Researcher: The target is an SRPBCC family protein: MENSKKITTETVFVNASKQVVWDILFHRFGETYLYNPNIEGSHKTNGRQGEIGCERECSIDKKTNIKERIVKAEEFKSVTIDIIGGNMPMVKEMQVIMNIESVSANQTKVSITAFYTTKPSFMAGLVKGMFKKMLFGVLIGLKYYLETGKPVTKKSFKPISAKYKMLHGNQAFAA

The starting design is a 79-residue minibinder: DDYSEEEIRAFARLALRFVFEDVEDDEEAEELIDDVVDESEDLSDENRERHREALREYVRNGGDDESMEFAIEVLLEPA

Here is the predicted structure of the unmutated complex.
């Protein structure tokens, strides 16, 4: 029997309004390639942008993809996303919640909660380490993209992440 | 749905690249190794140490293919 696991990232503060953050996370669901450093590309595959049920495909590399669907949305608070397909191992049954909360008119705090299972159990640490790094990287990329207007790529992310760590301290894996 | 050995190995390769990508120094490397090894379930202390050493070699060799495959062999050993 597989154990259910949960990760919540540390909070990242984005110098943008909740409306701007909500727009990219929900209404522009297929455009996650603009800020997600873990992928090479993304596009909408089914459903209507800005609706529950909208689906996207994300290309991790030339051989690996994941397919995701919005299954719940609480406007300006959260977007819940299920992994519904693709060929990336170990993400079966994974659910991701993007959490946002306004701090001020022009500052929003964001975090990600993910629910996943570990299989086999001796891989649990590697699975957790990978997800922690991927999920927090999404938030750092989101901050950079929304604050600068410049897209994030796998290649550009290293200096972006290094600068974030320098300014905000090293990030521990979230509990 | 259990994963095949091939699927587990494919994931392990991807995970090793993601976890240890952009490691800046030995201190960061050791912290990541500890997180991975300490969070792994159903491992004896001896096997945890074997996993640490394999991951250290992977990082020390700059994540090359040979050290990656060796690390995967060690990490996927039962018990």

Where do they meet?

Modeller: Binder helix 1 lays F11, L14, A15, F18 and V19 on a hydrophobic patch around the target's M130. Helix 2 and the following loop run along target residues S121 to K128, and target lysines line the rim. All structures and changes in binding here are computed predictions, unconfirmed by experiment.

Researcher: With that design as the parent, how does V19D+E39Q+L75Y fare?

Modeller: It is predicted to be very harmful. D19 trades valine's packing on target M130 for a backbone hydrogen bond, Q39 loses a salt bridge to target K128, and Y75 in helix 4 engages target F122 and L126. The binder shifts. Burying a charge at 19 may be costly, but no substitution is isolated here.

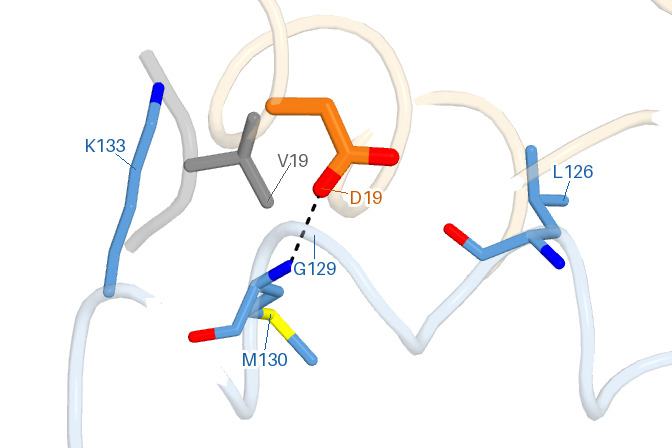
V19D (old side chain gray, new orange) with target L126, G129, M130 and K133 in blue. In every panel, a dashed line is a polar contact in that particular model; the text goes by what most predictions agree on, which may be fewer bonds.

Researcher: What about F20E?

Modeller: This is predicted to be severely damaging. F20, in helix 1, only grazes target K133, and the candidate cannot be placed reliably. The contacts offer no explanation, though the ring might support the binder's own fold.

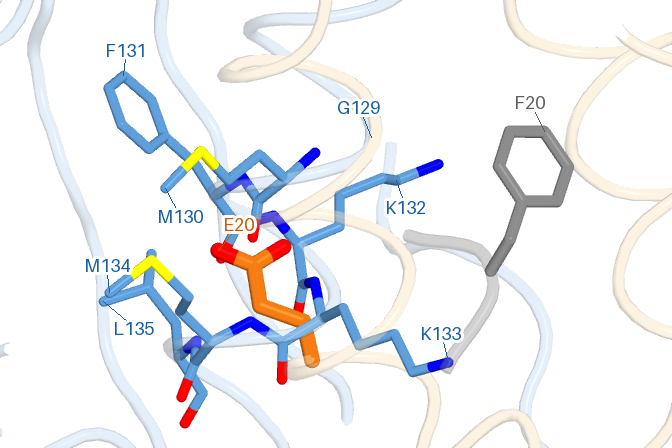
F20E, overlaid on the parent's pose, beside target G129 to L135.

Researcher: And D22Q?

Modeller: It is predicted to be harmless, with no gain. Either side chain in this loop rests against target K158, so the charge seems dispensable in this parent.

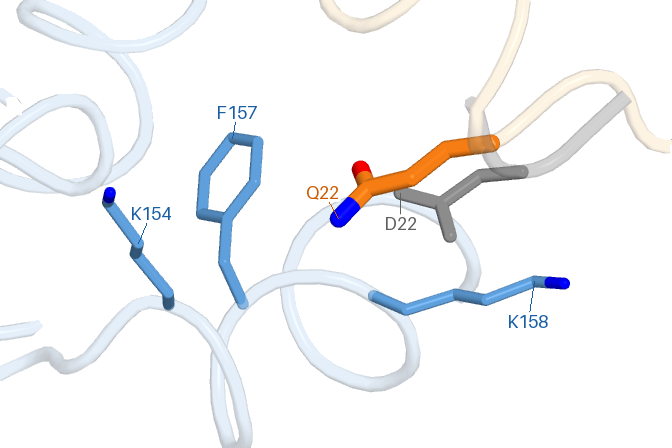
D22Q with target K154, F157 and K158.

Researcher: What does E7L+A15R+D22E do?

Modeller: The candidate is predicted to be highly damaging. In helix 1, L7 lets go of target P89, while R15 reaches target P89 and M90 from where alanine sat against L126 and M130. E22 forms a salt bridge with target K158, but the binder moves and its F11 loses packing. Arginine is plausibly too large and polar for that spot.

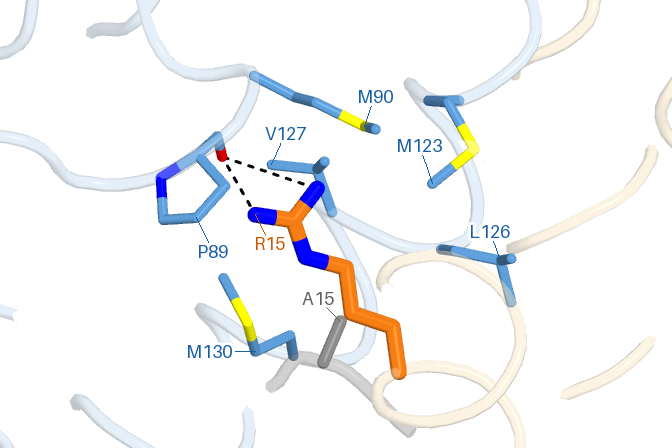
A15R among target P89, M90, L126 and M130.

Researcher: How about E28Q?

Modeller: It is predicted to be tolerated, changing little. Helix 2 gives up a salt bridge to target K165, which apparently contributes little.

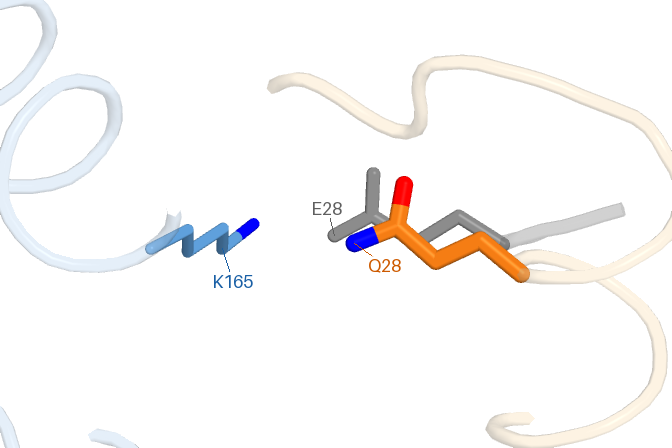
E28Q beside target K165.

Researcher: And D1G?

Modeller: The predicted effect is neutral. The binder's first residue merely brushes target K119, and glycine makes no lasting contact.

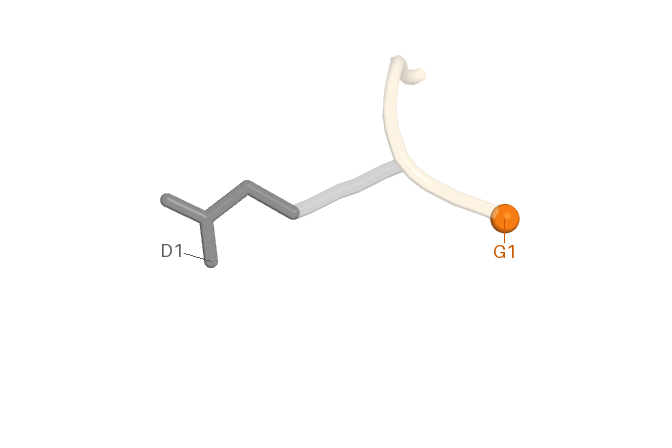
D1G, with the parent overlaid on the new pose and no target residue close enough to draw.

Researcher: What happens with F18L+V36L+L76I?

Modeller: Together they are predicted to be harmless, but no better. Of F18's target partners N38, I60, M130, K133 and M134, leucine keeps only M134. L36 still covers target G125 and L126, and position 76 stays marginal. The aromatic ring seems replaceable, at least in this combination.

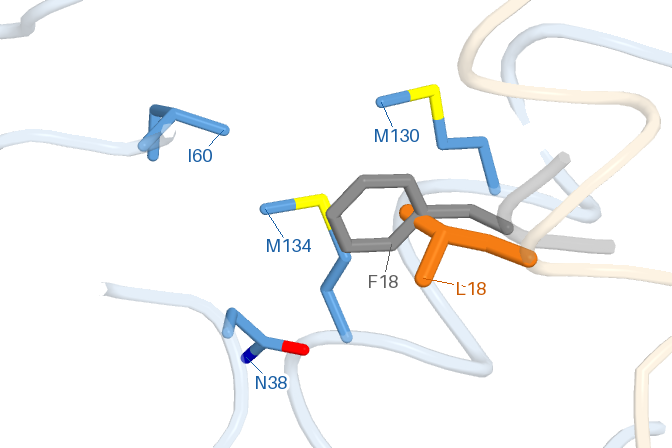
F18L with target N38, I60, M130 and M134.

Researcher: And E39Q alone?

Modeller: That is predicted to be helpful, and it becomes the parent. Glutamine in helix 2 still lies against target K128 without the salt bridge, and binder I8 picks up target M123. A neutral side chain may be cheaper to shield from water here.

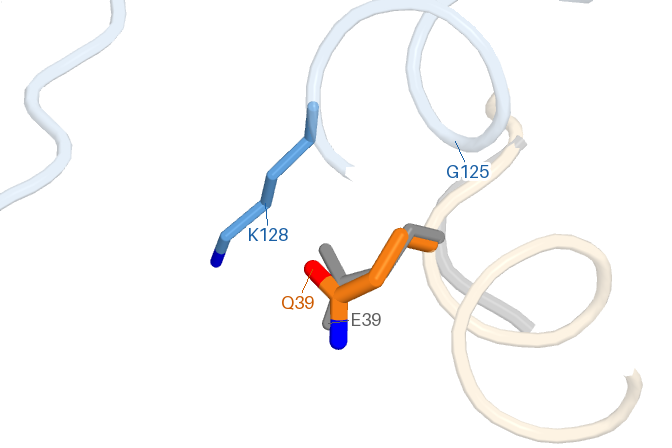
E39Q with target G125 and K128.

Researcher: What does adding A12S+E28D+S40N do?

Modeller: It is predicted to be harmful. S12 remains marginal, and D28 loses target K165. Loop residue S40 hydrogen-bonds to the backbone of target F122 and G125, whereas asparagine does not, and neighbouring binder E41 loses its backbone bond to target S121. Since the K165 bridge was expendable earlier, the disturbed loop is the likelier cause.

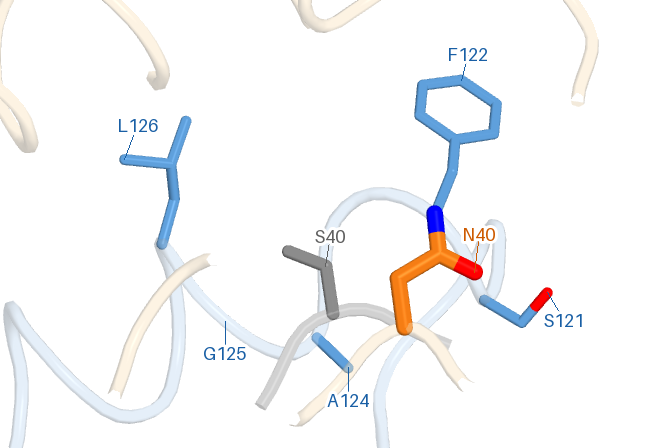
S40N with target S121, F122 and G125.

Researcher: How does D2N+E28I+P78G compare?

Modeller: This set is predicted to be tolerated, without benefit. N2 has no stable contact, and I28 exchanges target K165 for N170. G78 releases target F122, but binder L76 and A79 settle against it, perhaps compensating.

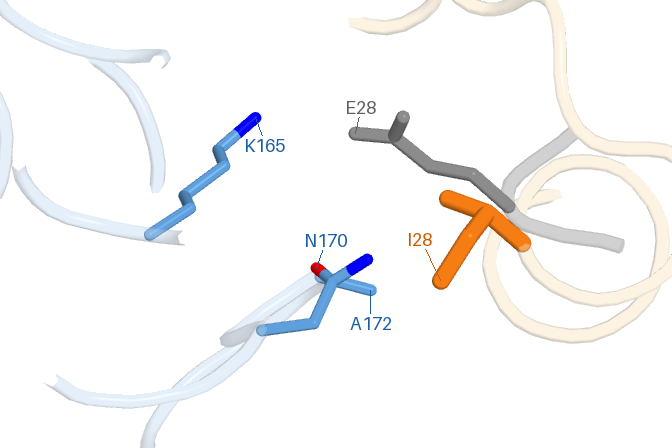
E28I with target K165, N170 and A172.

Researcher: And E21G+E31A+V36I?

Modeller: It is predicted to be neutral, so the parent stays. G21 drops a backbone hydrogen bond to target K133, A31 removes a side chain that hardly reaches the target, and I36 preserves valine's packing on target G125 and L126.

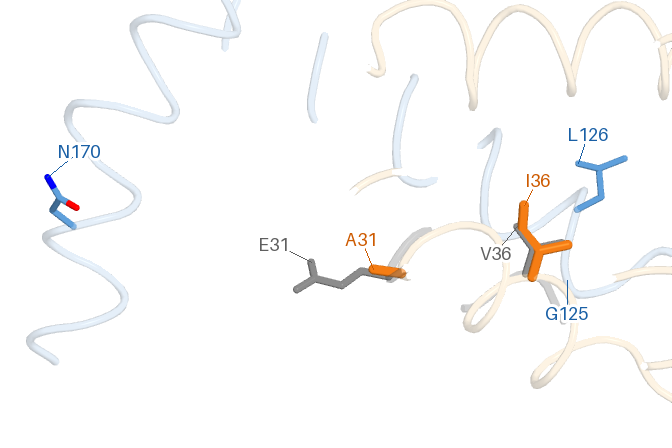
V36I and E31A with target G125, L126 and N170.

Researcher: What of V19T+L75V+P78W?

Modeller: The combination is predicted to be damaging. Like aspartate, T19 hydrogen-bonds to the backbone of target M130 instead of packing against that residue. V75 gains target L126, while W78 largely loses target F122. Polarity at 19 is again a suspect, though the other substitutions may contribute.

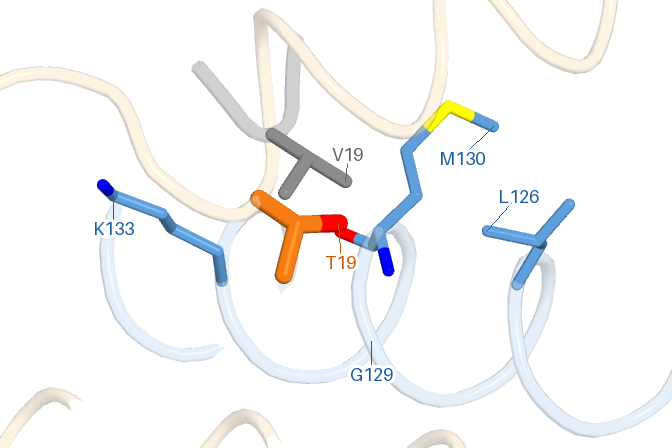
V19T with target L126, G129, M130 and K133.

Researcher: And V19I+E24V+Q39N?

Modeller: This candidate is predicted to be advantageous, and all three substitutions carry forward. I19 keeps the packing on target G129 and M130, N39 stays against target K128, and loop residue V24 has no steady partner. A larger hydrophobic side chain may suit position 19, but the credit cannot be divided.

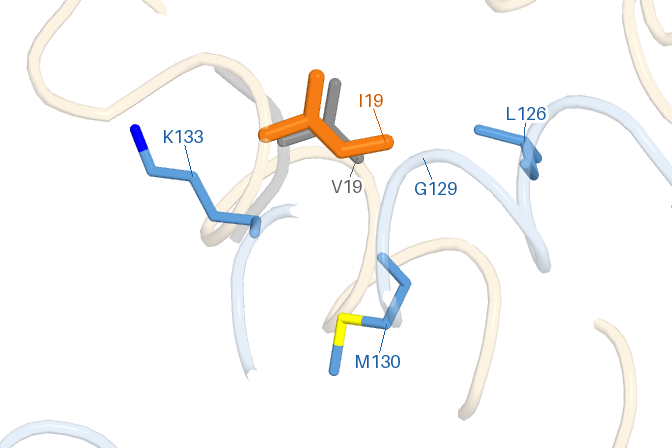
V19I with target L126, G129, M130 and K133.

Researcher: How does I8M+F18I+E21G fare?

Modeller: It is predicted to be helpful, giving a new parent. M8 retains target P120 and M123. I18 leaves target N38 and I60 but holds M130 and M134 and adds K133, while G21 only skims target K158. Binder Y3, L14 and D22 gain packing, so helix 1 may seat better through the combined changes.

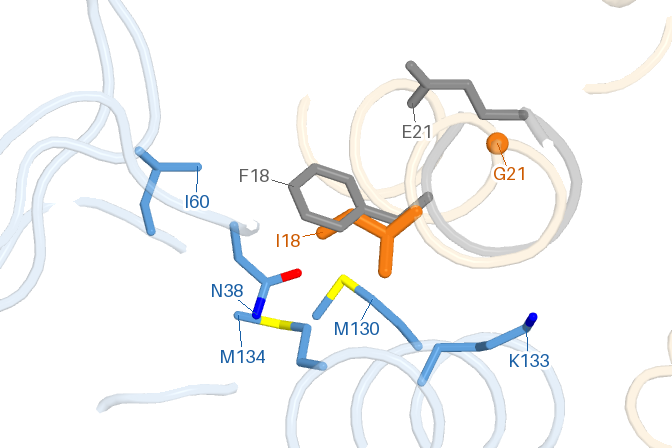
F18I and E21G with target N38, I60, M130, K133 and M134.

Researcher: What about N39E?

Modeller: It is predicted to be harmful. Glutamate restores the salt bridge to target K128, but the backbone hydrogen bond to target G125 goes, as does binder E41's to target F122. Together with E39Q, this suggests that a neutral amide suits the position better, despite the nearby lysine.

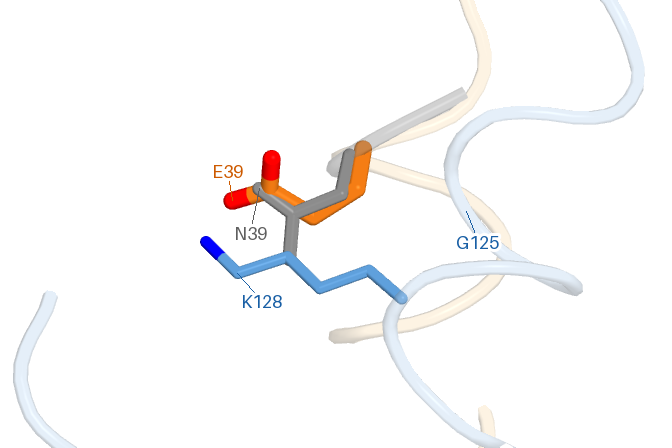
N39E with target G125 and K128.

Researcher: Which design is best overall?

Modeller: The one carrying I8M+F18I+V19I+E21G+E24V+E39N, predicted to bind far better than the start, with a confidently modelled interface: DDYSEEEMRAFARLALRIIFGDVVDDEEAEELIDDVVDNSEDLSDENRERHREALREYVRNGGDDESMEFAIEVLLEPA

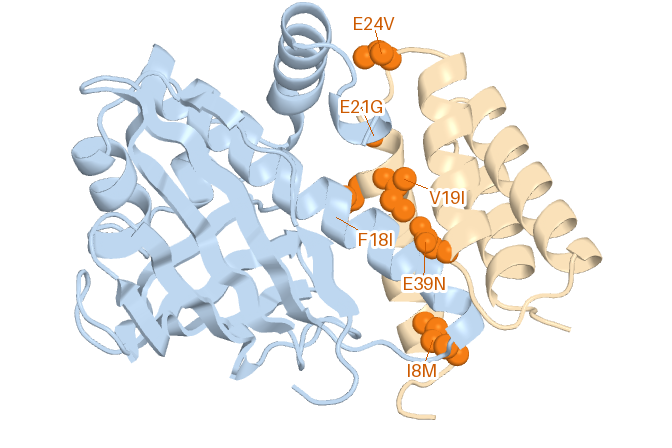
The final complex, with the target pale blue, the binder pale orange and side chains changed from the start as orange spheres.

Researcher: So what does this target want from a binder?

Modeller: The predictions favor a hydrophobic helix face around target M130: phenylalanine at binder position 11, leucine at 14, a small alanine at 15 and isoleucines at 18 and 19. Binder Y3 and M8 extend that face, and valine, leucine or isoleucine fits at 36. They also favor a neutral amide at 39, followed by S40 and E41 hydrogen-bonding to the target's backbone.

They argue against glutamate at 20 or 39 and, less certainly because these came in combinations, against polar residues at 19, arginine at 15 and asparagine at 40. A salt bridge to a rim lysine is no guarantee of better predicted binding, so preserving hydrophobic packing and the loop's hydrogen bonds appears to matter more.